The target is a DsbA family protein from Kitasatospora. The site is a mostly helical surface, with a short stretch of strand and a loop, where acidic side chains mingle with hydrophobic ones.

Target sequence: MTTEASLPRLELWCELQCPDCRTSLDDVRALRERYGDALTIEFRHFPLERHKHAYEAAEAAEEAFAQGQGWPFVEAVLARTEELAERGQELLIEVAAGLGLDTEEIELALVDGRHTLIVDADQAEGKAIGVTGTPTYVVAGQRLDGGQSQEGLRERIVALLEA

The starting design is a 79-residue minibinder that meets the site with three helices: QNDFDDEEEYEFSLEQFANKLQKFEKYVKKRSKSKDGKERLKEIAERYEYYQYLLKRVKNGEITPKELIQLLREEHDIV

Predicted structure:
Amino acid sequence: MTTEASLPRLELWCELQCPDCRTSLDDVRALRERYGDALTIEFRHFPLERHKHAYEAAEAAEEAFAQGQGWPFVEAVLARTEELAERGQELLIEVAAGLGLDTEEIELALVDGRHTLIVDADQAEGKAIGVTGTPTYVVAGQRLDGGQSQEGLRERIVALLEA
Amino acid sequence: QNDFDDEEEYEFSLEQFANKLQKFEKYVKKRSKSKDGKERLKEIAERYEYYQYLLKRVKNGEITPKELIQLLREEHDIV
Repeated sequence: MTTEASLPRLELWCELQCPDCRTSLDDVRALRERYGDALTIEFRHFPLERHKHAYEAAEAAEEAFAQGQGWPFVEAVLARTEELAERGQELLIEVAAGLGLDTEEIELALVDGRHTLIVDADQAEGKAIGVTGTPTYVVAGQRLDGGQSQEGLRERIVALLEA
Repeated sequence: QNDFDDEEEYEFSLEQFANKLQKFEKYVKKRSKSKDGKERLKEIAERYEYYQYLLKRVKNGEITPKELIQLLREEHDIV
């Protein structure tokens, strides 16, 4: 059943201090309900320089993915983006604890550089393919800017997935 | 011409990782006076050398940035 190669992968280029990325979770949730396991939604790191905690949030998110709870972590932090902007690492560790993650490993991931190459490689690829802001969806070779309101964005994503 | 020339982007990653390594050395010294702290410092130093090796392979065209990410994620259970 994981042989649904006929559906292209959906990439969400995102960072956790971005309020618009919070709004994109409604689309992610709806697309998961529609396609279930047939759709892979990949979280791609794109920390914006103007958001001082976005990079460390990306490092924590990558560690949460390594612990098998990446999307719950992303969703929980995005639900509290204003707190992230004010509390930084303290919020990231609090969210991790609430999910039962190994918080010592989250704390280490914020300081020991274990995920910097992944975050930096994502960011470099995003810039190379023309991502300039978050959220940005990429599917079937098409880049869709979700940082500005676009009518029918979810419908366009569905059309590209099923083309 | 190309704003995303691969050499400058990946040298930038190395500088950020080197800064993390320095911060981590201070973190371990502050938290641990034990054998466990010294072992973690050794692991980080080995990770730094490994990352330099991987970035050289990307720079030389031996692996792509996507292959780099895949290799690193397959090794996620380290530390």

Every structure and outcome here is a computer prediction, and none comes from an experiment. Each round is compared with the reference, the best design so far.

## Round 1: F24L

What does F24L do in the binder's first helix? It scores below the reference, here the starting design. Phe24 lies against the target's Val111 and Asp112, whereas the leucine variant cannot be placed with confidence. Leucine is still hydrophobic, but may cover this patch less well than a flat ring.

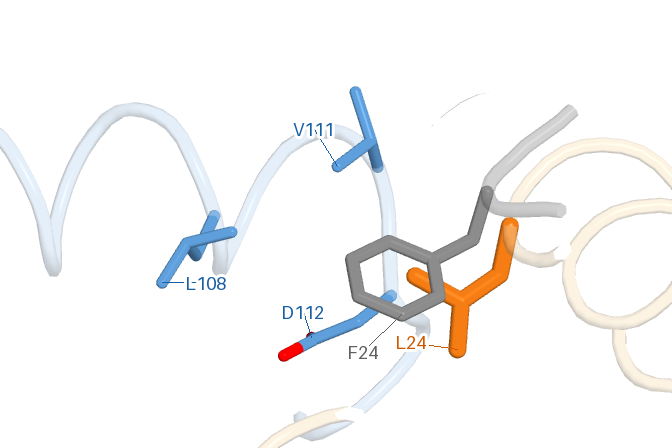
F24L beside target Leu108, Val111 and Asp112, with the old side chain gray, the new one orange and the target's residues blue. These views use one predicted model apiece and draw its polar contacts as dashes; the description keeps to bonds found in a majority of the models.

## Round 2: H76R

How does H76R fare in the third helix? It is predicted to weaken binding. His76 rests on the target's Ala66, and with arginine the binder's position becomes uncertain. A long, charged side chain may be a poor match for that small nonpolar residue.

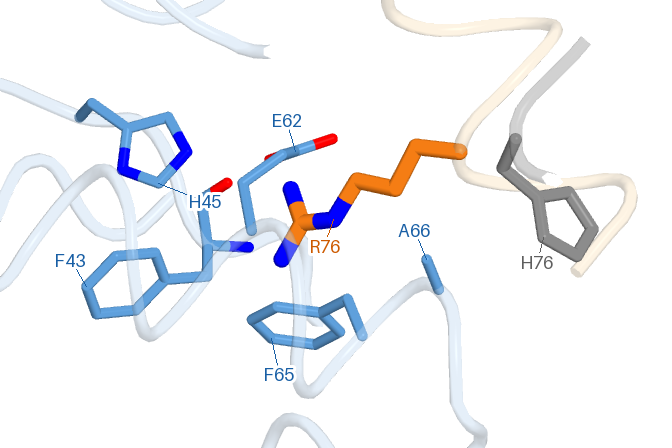
H76R, overlaid on the earlier pose, near target His45, Glu62 and Ala66.

## Round 3: S13V and Y51F

What if S13V in the first helix accompanies Y51F in the second? The pair is computed to be unfavorable. Ser13 only grazes the target's Leu117 and Asp120, while Tyr51 touches Arg114 and Leu117 and hydrogen-bonds to the Arg114 backbone. Both swaps remove a hydroxyl, but the variant has no reliable pose, and neither can be blamed individually.

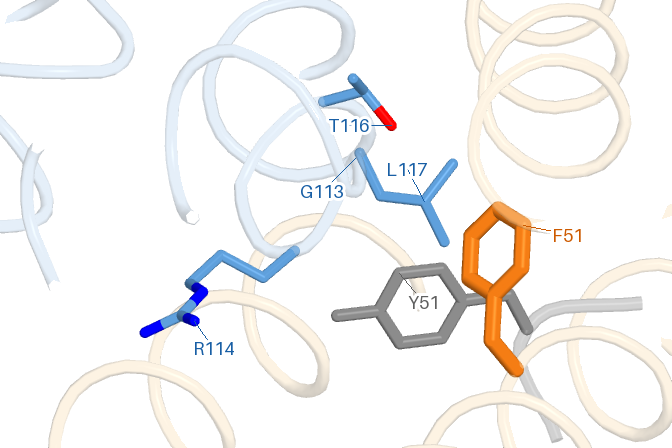
Y51F, overlaid on the earlier pose, near target Gly113, Arg114 and Leu117.

## Round 4: R73K

Can one positive charge stand in for another, as in R73K on the third helix? The lysine variant is less likely to bind, by the model. Arg73 forms salt bridges with the target's Glu42, Glu62 and Asp122 and leans on Ile118. The Lys73 complex is too uncertain to read, but a single amino group probably cannot span these acids as arginine's broad guanidinium does.

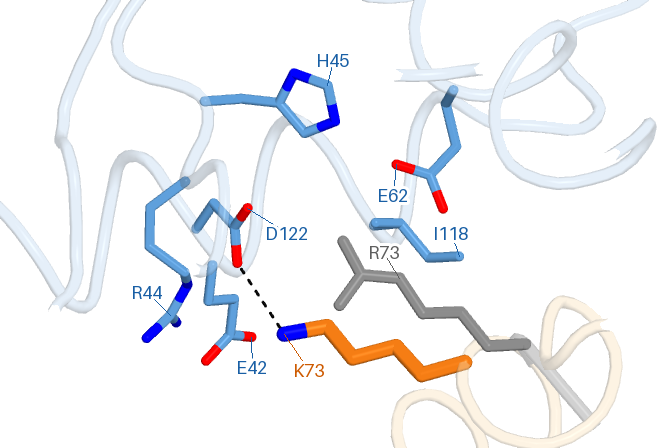
R73K among target Glu42, Glu62, Ile118 and Asp122.

## Round 5: L55Y

What comes of L55Y in the second helix? It is predicted to impair binding. The binder's Leu55 makes a hydrophobic contact with the target's Leu117, and no dependable arrangement emerges with tyrosine. The larger, more polar ring may fit this spot badly.

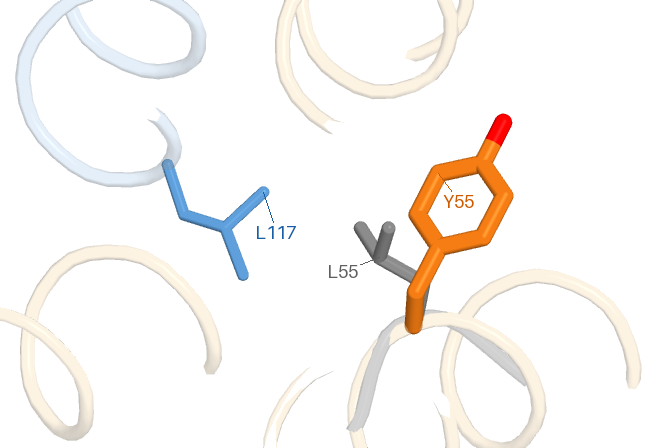
L55Y, overlaid on the earlier pose, beside target Leu117.

## Round 6: K66E

What happens when K66E reverses a charge on the third helix? The design scores below the reference. The binder's Lys66 forms a salt bridge with the target's Glu125, though it also sits near the positive Arg44. The variant's placement is unresolved, but glutamate would presumably repel Glu125, outweighing any attraction to that arginine.

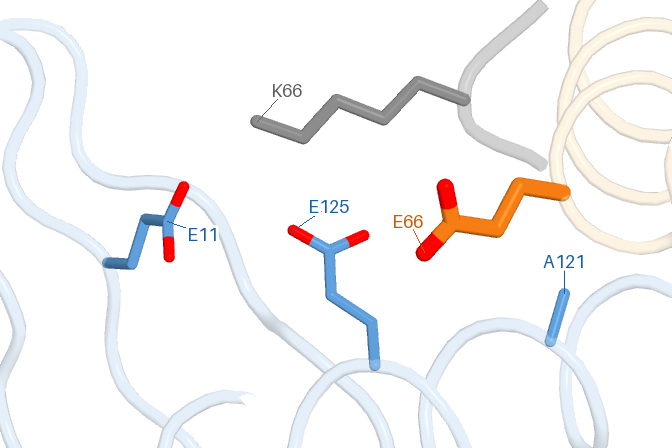
K66E, overlaid on the earlier pose, near target Glu11, Ala121 and Glu125.

## Round 7: F24Y

How does position 24 respond to F24Y? The swap is computed to be unfavorable. Tyrosine keeps the ring that meets the target's Val111 and Asp112, yet the model cannot settle on a pose. Together with round 1, this suggests that the patch prefers a side chain both aromatic and nonpolar.

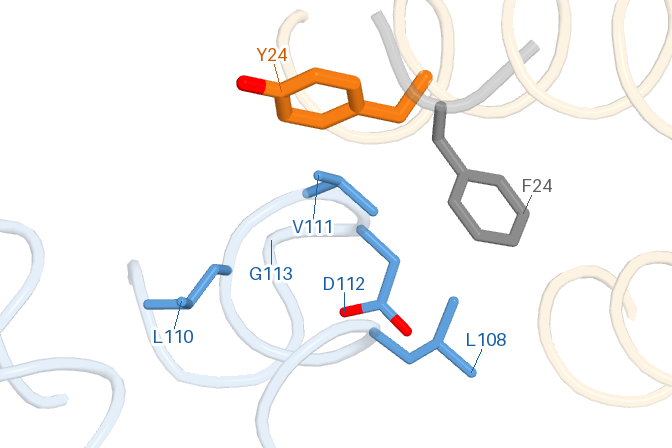
F24Y near target Leu110, Val111, Asp112 and Gly113.

## Round 8: E9L

What does E9L do early in the first helix? It is predicted to strengthen binding, and the variant becomes the reference. Glu9 has no lasting contact with the target, whereas Leu9 nestles against Asp120, Ala121 and Ala124. The likely benefit is a hydrophobic group over two alanines, plus removal of a negative charge near Asp120.

Elsewhere, the binder's Phe4 reaches the target's Ala124, Phe17 reaches Leu117, and Tyr48 hydrogen-bonds to the Asp112 backbone, while Lys20 lets go of Thr116.

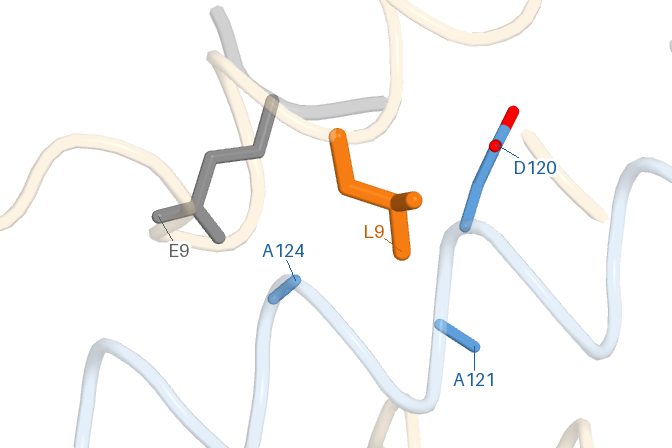
E9L beside target Asp120, Ala121 and Ala124.

## Round 9: F4E and R40V

How do F4E, in the opening loop, and R40V, in the second helix, fare together? They score far below the reference. Phe4 lies on the target's Ala124 and Lys127. Arg40 pairs with Glu105 and touches Leu108, despite the nearby positive Arg114. The variant, which has no trustworthy pose, gives up both a ring and a charge partner, so either loss could be responsible.

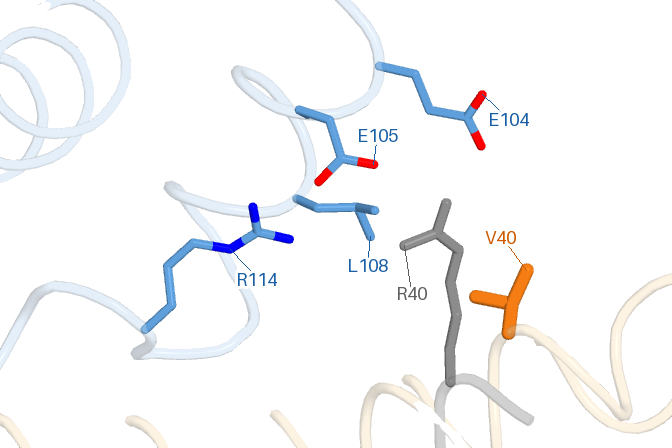
R40V, overlaid on the earlier pose, near target Glu105, Leu108 and Arg114.

## Round 10: Y51D

What is the effect of Y51D in the second helix? It is predicted to weaken binding. Asp51 still touches the target's Leu117, but loses tyrosine's packing and backbone hydrogen bond with Arg114. The binder's Leu9 also slips off the target's Ala124. Aspartate seems too short to reach the loop, and its charge is ill suited to a leucine neighbor.

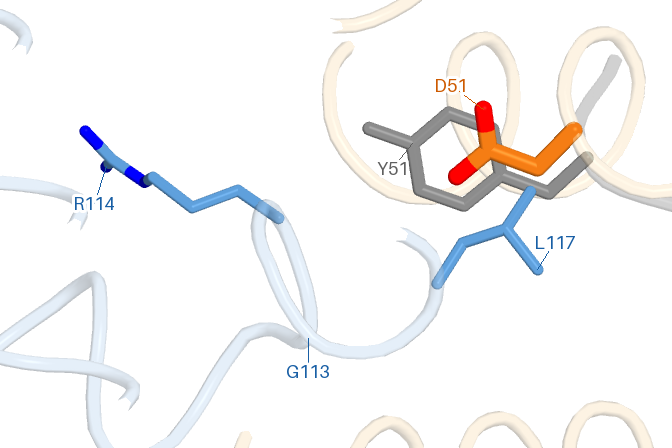
Y51D near target Gly113, Arg114 and Leu117.

## Round 11: F17Y

Does a hydroxyl matter when F17Y adds one to the first helix? By the model, this variant is less likely to bind. Phe17 sits against the target's Thr116 and Leu117, whereas Tyr17 meets Gly113 instead. The binder's Gln16 loses the target's Thr116, Ile69 loses Asp122, and Tyr48 loses its hydrogen bond to Asp112. Accommodating the hydroxyl may disturb the surrounding fit.

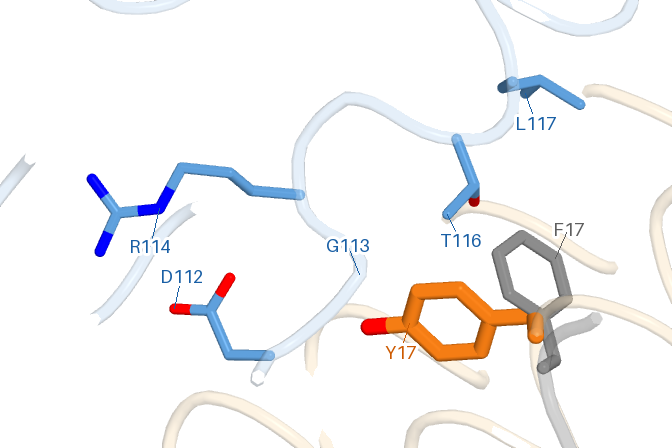
F17Y near target Gly113, Thr116 and Leu117.

## Round 12: P65I and K66R

What do the neighboring swaps P65I and K66R do to the third helix? Together they are predicted to improve binding, and both enter the reference. Pro65 scarcely reaches the target's Ala121, but Ile65 packs against it. Arg66 keeps lysine's salt bridge to Glu125 and adds one to Glu11, although it and the binder's Arg73 now lie near the target's positive Arg44. Fuller packing, the extra charge pairing or both could explain the gain.

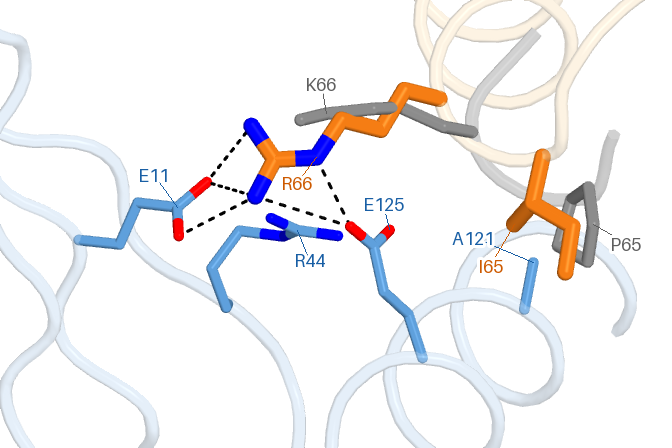
K66R and P65I near target Glu11, Arg44, Ala121 and Glu125.

## Round 13: I44F

And I44F, in the second helix? It scores far above the reference and takes its place. The binder's Phe44 rests on the target's Asp112, just as isoleucine does, so its own contacts do not explain the jump. Elsewhere, the binder's Ser13 gains contact with the target's Asp120, Phe17 with Gly113, and Leu54 with Leu117. Perhaps the larger ring helps seat the helices more snugly.

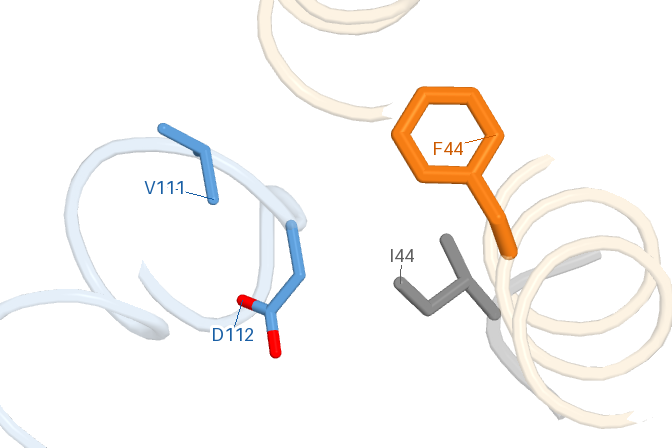
I44F beside target Val111 and Asp112.

## Round 14: Q16Y

What follows from Q16Y in the first helix? It is predicted to impair binding severely. Gln16 touches the target's Tyr55, and Tyr16 keeps that contact while adding Thr116. These contacts leave the drop unexplained, and they show that touching more of the target need not help.

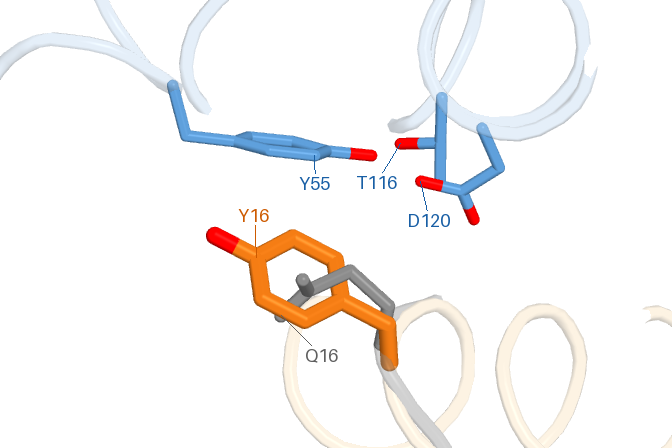
Q16Y near target Tyr55, Thr116 and Asp120.

## Round 15: F24L and Y51D

How do F24L and Y51D behave together in the current reference? The combination is computed to be strongly unfavorable. Leu24 keeps the target's Asp112 but loses Val111. Asp51 stays on Leu117 but lacks tyrosine's hydrogen bonds to the Gly113 and Arg114 backbone.

The binder's Leu9 also leaves the target's Ala124, and Ser13 leaves Asp120. New contacts from the binder's Gln16, Lys20 and Tyr27 apparently do not compensate. Each swap alone scores below an earlier reference, so both probably contribute.

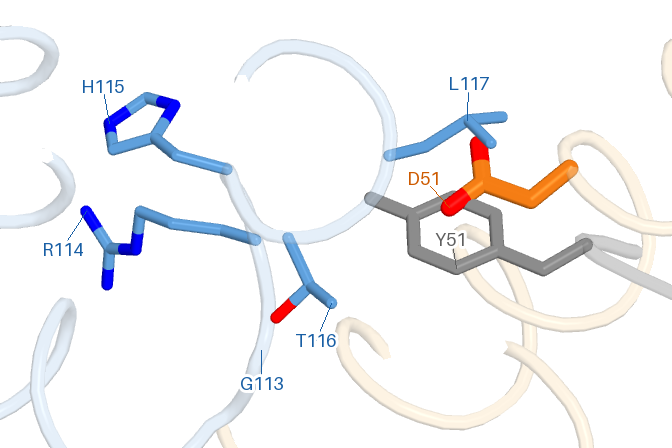
Y51D near target Gly113, Arg114, Thr116 and Leu117.

## What this target wants

The best design comes from round 13 and carries E9L, I44F, P65I and K66R. It scores far above the start, and its interface is predicted with confidence.

Final sequence: QNDFDDEELYEFSLEQFANKLQKFEKYVKKRSKSKDGKERLKEFAERYEYYQYLLKRVKNGEITIRELIQLLREEHDIV

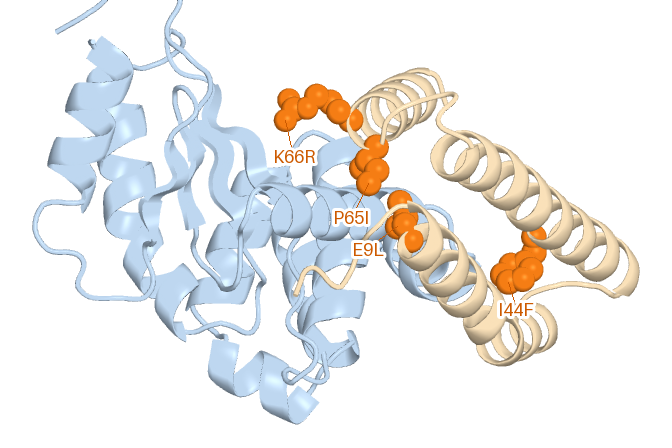
The final complex, with the target pale blue, the binder pale orange and side chains that differ from the start as orange spheres.

The predictions favor hydrophobic cover along the target's helical face: the binder's Leu9 by Asp120 and Ala124, and Leu55 on Leu117. Phe4 and Ile65 extend that cover, though neither is tested alone. Around the target's Val111 to Arg114, they favor phenylalanine at binder positions 17, 24 and 44, with Tyr51 hydrogen-bonding to the loop's backbone.

The target's acids appear to want positive partners: the binder's Arg73 for Glu62 and Asp122, and a basic side chain at 66 for Glu125. The binder's Lys20, Arg31 and Arg47 also form salt bridges, with Glu59, Glu107 and Asp112 respectively, but are never varied.

On the binder, the predictions argue against acids at 9, 51 and 66, tyrosine at 16, 17, 24 and 55, leucine at 24, lysine at 73, and arginine in place of His76. Even a close chemical relative can be a poor substitute on this surface.